The binder covers a largely helical face of a DUF3861 domain-containing protein from Aeromonadaceae, where a hydrophobic patch is bordered by charged side chains and loops. It is a nanobody of 125 residues, numbered sequentially along the chain.

Target sequence: MRGHQYRITIEALADDAPPARTFTATCHDELLGLLERVGTRAPLTADESAAMLTGLKLLGEVAMNHRREAPFSELHPHLGAFIMALKGKARASRDSDAQPE

Starting nanobody: QVQLVESGGGSVQAGGSLRLSCAASGTGVRIGFWGWFRQAPGKEREGVAALLTESGVTYYADSVKGRFTVSLDNAKNTVYLQMNSLKPEDTALYYCAAVPEDRSPVSLLFGTAYWGQGTQVTVSA

Predicted complex (target, then binder):
Amino acid sequence: MRGHQYRITIEALADDAPPARTFTATCHDELLGLLERVGTRAPLTADESAAMLTGLKLLGEVAMNHRREAPFSELHPHLGAFIMALKGKARASRDSDAQPE
Amino acid sequence: QVQLVESGGGSVQAGGSLRLSCAASGTGVRIGFWGWFRQAPGKEREGVAALLTESGVTYYADSVKGRFTVSLDNAKNTVYLQMNSLKPEDTALYYCAAVPEDRSPVSLLFGTAYWGQGTQVTVSA
Repeated sequence: MRGHQYRITIEALADDAPPARTFTATCHDELLGLLERVGTRAPLTADESAAMLTGLKLLGEVAMNHRREAPFSELHPHLGAFIMALKGKARASRDSDAQPE
Repeated sequence: QVQLVESGGGSVQAGGSLRLSCAASGTGVRIGFWGWFRQAPGKEREGVAALLTESGVTYYADSVKGRFTVSLDNAKNTVYLQMNSLKPEDTALYYCAAVPEDRSPVSLLFGTAYWGQGTQVTVSA
């Protein structure tokens, strides 16, 4: 299997929060380098952008793997539509998106 | 390795039509998601139309809905954008993008998509 494997840990910041949870994910795209390079995508903050890109990548992989099964068959085309809207706007992405590498 | 080559751009008067083509060439990679984008000088890039190969589901920006139609000739590995009722505000450099069939369209954000060089469309009043 070609891909990038990650251990993902979610740790709550509250004093009395439950223990952190850890799971593994395999992605077709390298995620950490992208998160480092991508700043804010207006109007989002840096943290919102990181959360959105991480969430999109993780959900997109699951949705792709199950794209022919309900309910993911309903979601998968809408991810495409959302990406078209997202990639086709935002001043913050203009220079980096003109000739993507 | 996939190369995308756009064609069909040119100059037309308002109300005219053009058909853009984007042909994918190269070995071993089939395309699962096709997208058309445009950018005019001084404006943000806009996603115009897209097509999921497997399901045939399409997307259109509100600015072109009802006027533009995306279609696919899968045997030729070529996507088309039929542009009717063209307006001066449609003037832009039009790009195609393609995502391999084994990737989510989300890969457009992550650099595993292929991009064409673009073809100019100019619509005079």

At the outset, the binder's CDR3 runs from target H28 and D29 past K57 to I83, CDR2 lies over P77 and reaches R67 and R68, and the framework meets K87. Nothing here is measured in a lab: every structure and every effect on binding is a computed prediction.

The first candidate carries R103->S and S104->N, and its predicted affinity stands far below that of the running best, the starting design. These CDR3 residues originally rest against target H28 and G60. The mutant cannot be placed reliably on the target, so there are no new contacts to explain the drop.

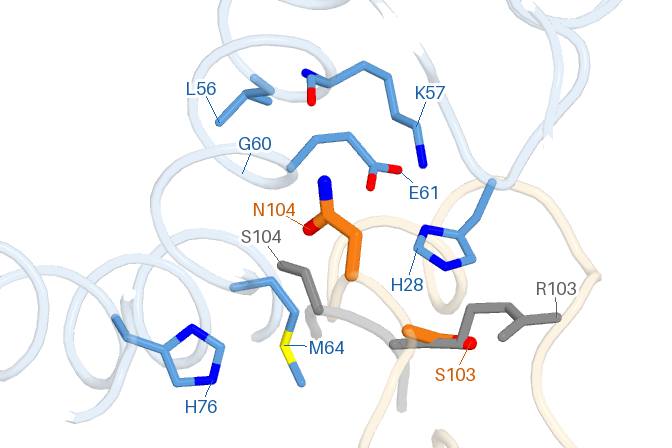
R103->S and S104->N near target H28, K57 and G60, with old side chains gray, new ones orange and target residues blue. The close-ups each come from a single predicted structure, whose polar contacts are dashed; some don't hold up in repeat predictions, and the text doesn't count them.

With L52->K and D102->A, the running best is expected to remain the better binder. L52 in CDR2 leans on target P77, while D102 in CDR3 only grazes H28 and M64. A lysine may be unwelcome against the proline ring, but the modelled complex is too uncertain to show it.

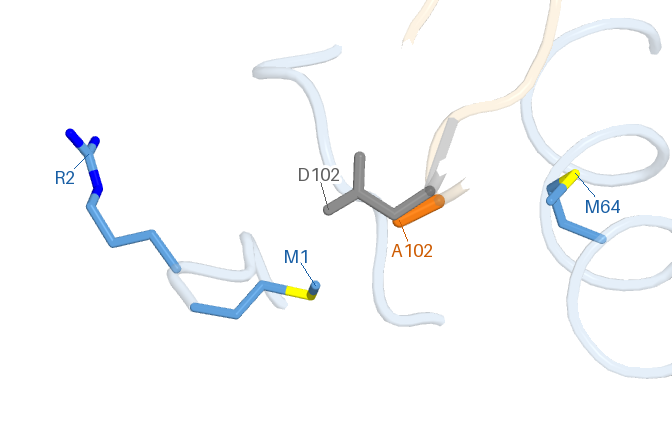
D102->A beside target M1, R2 and M64.

For P105->L with F110->I, the prediction is a decline from the running best. In CDR3, P105 touches target H76 and G80, and F110 lies among D29, L31, L34, L53 and K57. No dependable binding geometry emerges. Losing either the proline's rigidity or the broad aromatic ring could be responsible.

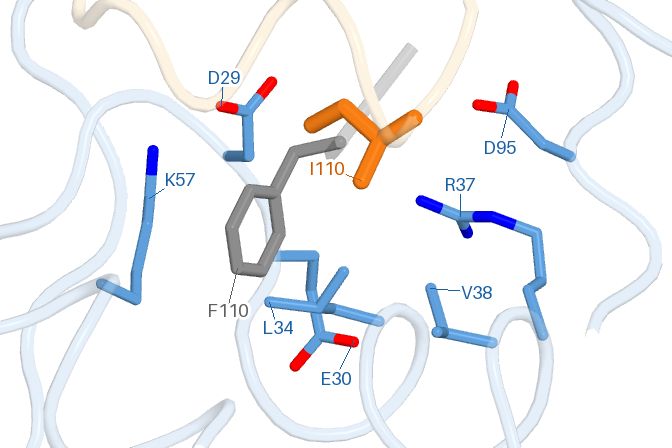
F110->I with target D29, L34 and K57.

The pair L52->A and V99->I is computed to be roughly neutral for binding. Alanine still reaches target P77, and CDR3 position 99 makes no lasting contact either way. Binder E54 loses its salt bridge to R67, perhaps offset by new CDR2 contacts with P77, H78 and A85. The starting design stays.

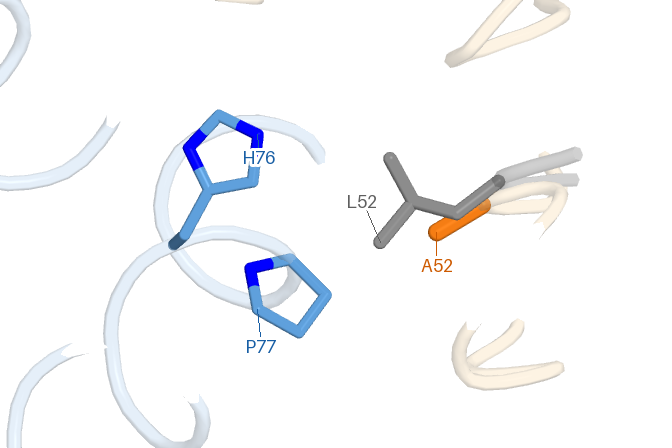
L52->A next to target H76 and P77.

The E54->Y, R103->Q variant is predicted to be a weaker binder than the running best. Tyrosine lies against target R67 and H76 and hydrogen-bonds to the R67 backbone, but gives up the glutamate's salt bridges to R67 and R68. Glutamine keeps the H28 contact, so the lost charge pairing is the likelier cost.

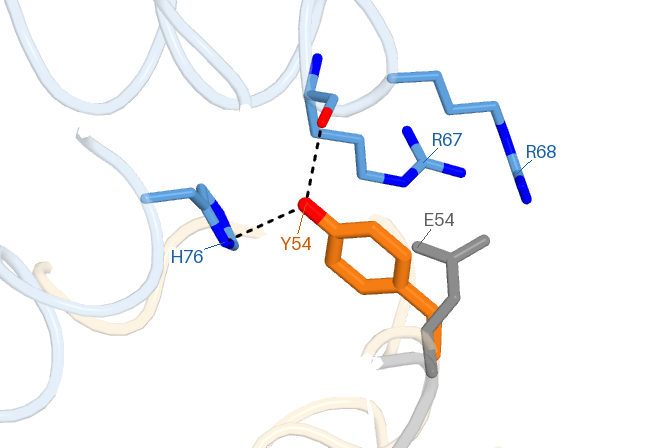
E54->Y facing target R67, R68 and H76.

After Y59->M and R103->Q, modelled affinity is about level with the running best, and neither mutation is kept. Methionine in CDR2 touches target G80 and A81 where tyrosine touched A81 and M84, and Q103 again meets H28. That the glutamine is tolerated here adds to the suspicion on E54->Y.

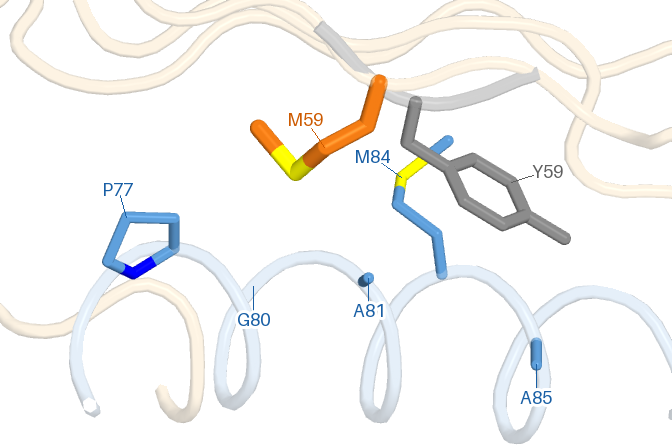
Y59->M over target G80, A81 and M84.

If F33->V and L109->F go in, the running best is predicted to be much the better binder. F33 in CDR1 covers target G80 and M84, and L109 in CDR3 nestles against I83, L86 and K87. The mutant finds no convincing placement. Shrinking one side chain might leave a gap, and enlarging the other might crowd the helix.

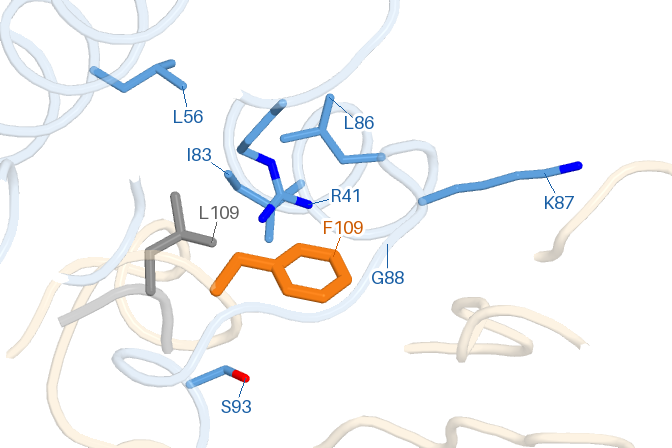
L109->F beside target I83, L86 and K87.

V57->S with L108->M gives a predicted improvement over the running best. Serine in CDR2 only brushes target P77, which valine contacted fully, while methionine in CDR3 keeps the leucine's contact with I83. The whole binder shifts: its L52 gains H76, and its F37 leaves K87 and G88. A better overall seating may be the reason, though no single contact accounts for it. Both mutations are carried forward.

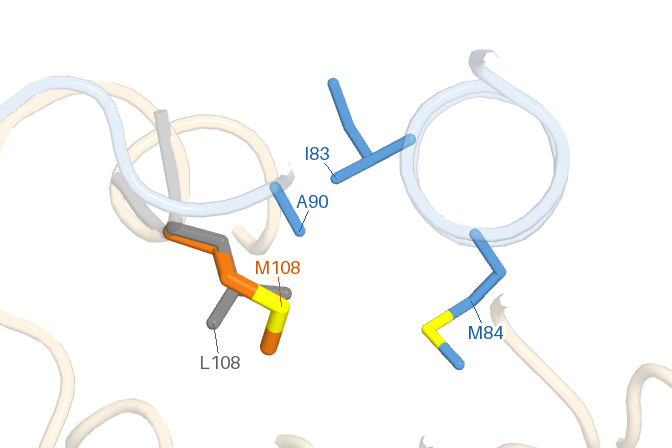
L108->M near target I83, M84 and A90.

E54->K together with S104->H is computed to be strongly unfavorable for binding. Histidine extends the serine's G60 contact to target M64, L79 and H76, with a hydrogen bond to H76, although binder P105 loses that residue. Lysine replaces the salt bridges to R67 and R68 with a positive charge close to R68. The reversal plausibly outweighs the added contacts.

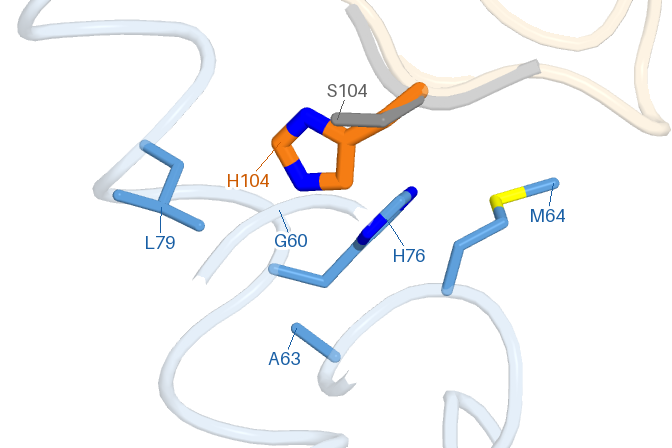
S104->H among target G60, M64, H76 and L79.

The R103->T, F110->D variant is about the same as the running best in predicted binding, and is not kept. Threonine still touches target H28, but aspartate trades the ring's extensive packing for glancing contacts with L34, R41, K57 and R91. Binder V106 gains a backbone hydrogen bond to K57, while M108 loses I83. The contacts do not really explain why so much lost packing costs so little.

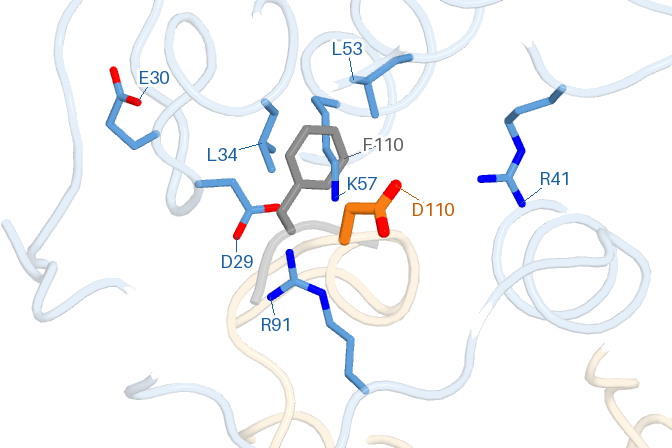
F110->D with target L34, R41, K57 and R91.

Predicted affinity after S104->D and T112->G rises above that of the running best. Aspartate keeps the G60 contact, adds target M64 and forms a salt bridge with K57, despite the like charge of E61 nearby. Glycine at CDR3 position 112 gives up a hydrogen bond to D29, and framework F37 and R45 pick up contacts with K87. The salt bridge is an attractive explanation, but the mutations are not tested apart. This becomes the running best.

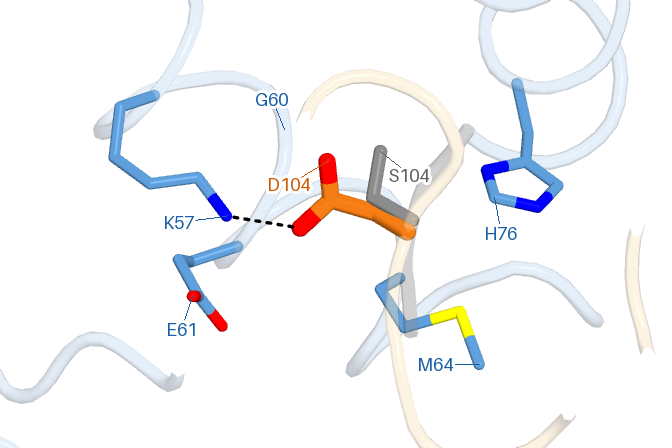
S104->D near target K57, G60, E61 and M64.

With G35->D and F110->G, the running best should bind far better, according to the prediction. G35 in CDR1 lies just within reach of target M84, and glycine at 110 removes the ring that spans L31, L34 and L53. No reliable complex results. Since an aspartate at 110 was tolerated, a charge forced against M84 is suspect, though the glycine could also loosen CDR3.

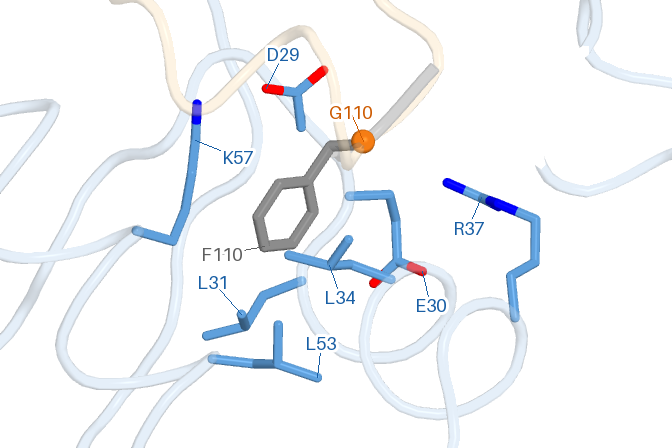
F110->G with target L31, L34, L53 and K57.

L52->F with P105->E brings a computed improvement over the running best. Phenylalanine lies across target H76 and G80, where leucine met H76 and P77. Glutamate leaves G80, touches L79 and adds a hydrogen bond to H76, while binder V106 gains L79 and L109 gains K87. The two seem to enclose the histidine, one with a ring and one with a polar group. Both are carried forward.

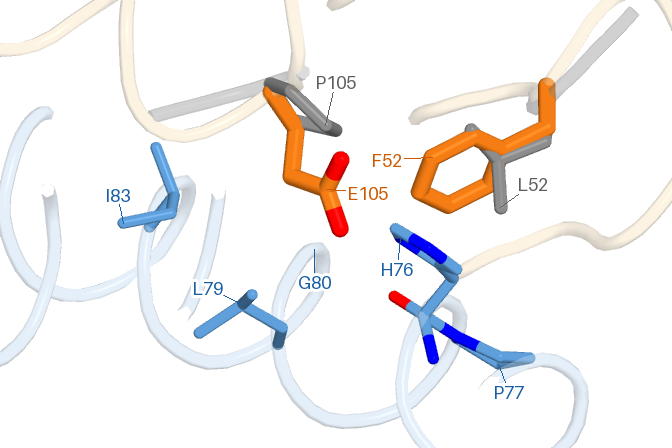
L52->F and P105->E around target H76, L79 and G80.

Reverting through D104->S and E105->P is predicted to be unfavorable for binding. Serine keeps only target G60, losing M64 and the K57 salt bridge, and proline touches only G80, without the H76 hydrogen bond or the L79 contact. Because F52 and G112 are still present, the acidic pair evidently contributes in its own right, though the share of each is unknown.

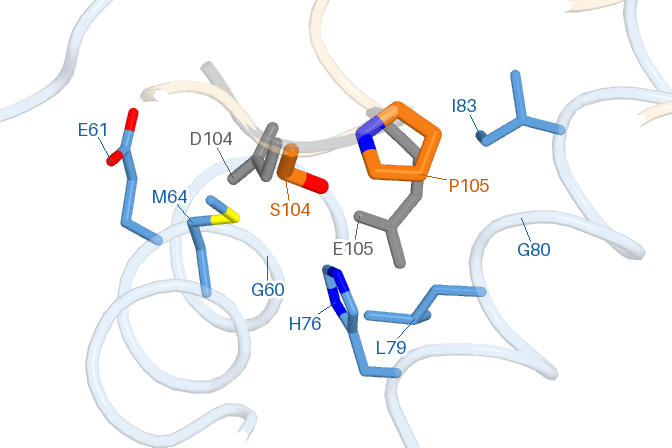
D104->S and E105->P near target G60, M64, H76 and L79.

The R103->Y, F110->Y variant is modelled as a weaker binder than the running best. Y103 keeps target H28 but loses the salt bridge that the arginine now makes with D29. Y110 hydrogen-bonds to R37 and retains L34, yet leaves D29, L31, L53 and K57, as though the hydroxyl draws the ring out of its site. Either loss could matter.

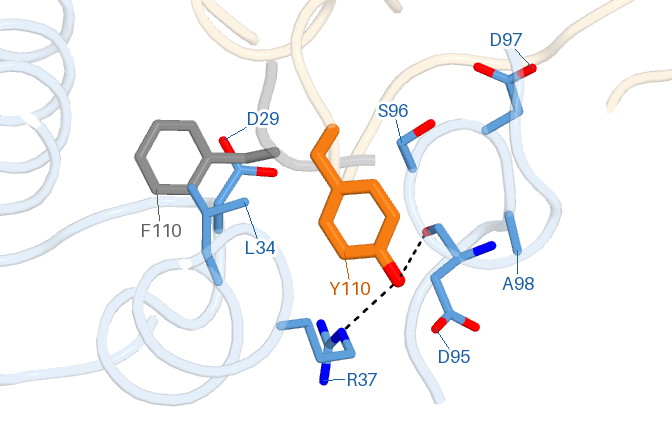
F110->Y beside target D29, L34 and R37.

After G35->E and S107->A, expected affinity falls far below that of the running best. Alanine cannot supply the side-chain hydrogen bonding of S107, the CDR3 partner of target D29 and K57, and glutamate again puts an acid near M84. The binder's position is left unresolved, so the two effects cannot be separated.

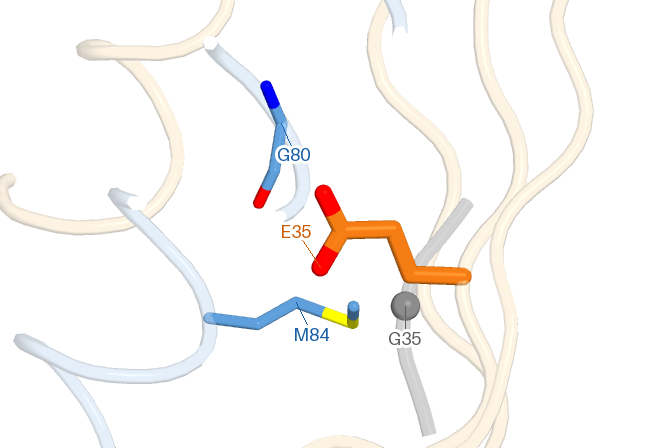
G35->E near target G80 and M84.

The best design overall carries L52->F, V57->S, S104->D, P105->E, L108->M and T112->G. It is predicted to bind far better than the start, with a confidently modelled interface.

Final nanobody: QVQLVESGGGSVQAGGSLRLSCAASGTGVRIGFWGWFRQAPGKEREGVAALFTESGSTYYADSVKGRFTVSLDNAKNTVYLQMNSLKPEDTALYYCAAVPEDRDEVSMLFGGAYWGQGTQVTVSA

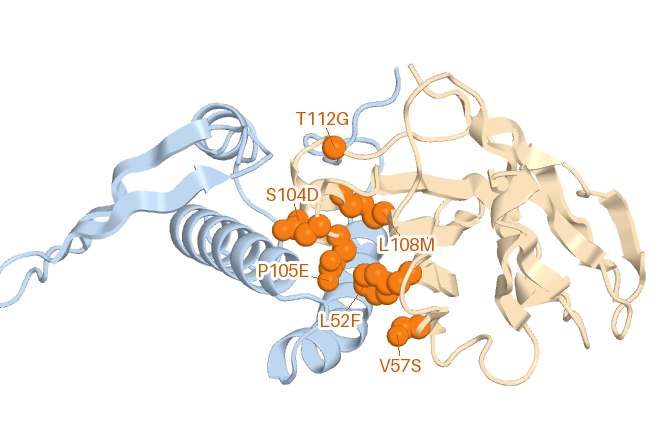
The whole final complex, with the target pale blue, the binder pale orange and the side chains that differ from the start as orange spheres.

On this target, the predictions favor a hydrophobic center ringed by matched polar groups. Binder F33, F37, A50 and Y59 cover target M84, while V106, M108 and L109 gather around I83, and framework R45 hydrogen-bonds to the K87 backbone. F110 fills the site by L31, L34 and L53, although one candidate does as well without it. Around the edge, the preferred binder residues are acids at 54 for R67 and R68, at 104 for K57 and at 105 for H76. A phenylalanine at 52 also lies against H76, and S107 and R103 engage D29.

The predictions argue against a tyrosine or lysine at binder position 54, an acid in place of G35, and shrinking F33 while enlarging L109. Extra contacts appear to be poor compensation for a mismatched charge. Since every candidate changes two residues, these preferences are firmer for the pairs than for any single position.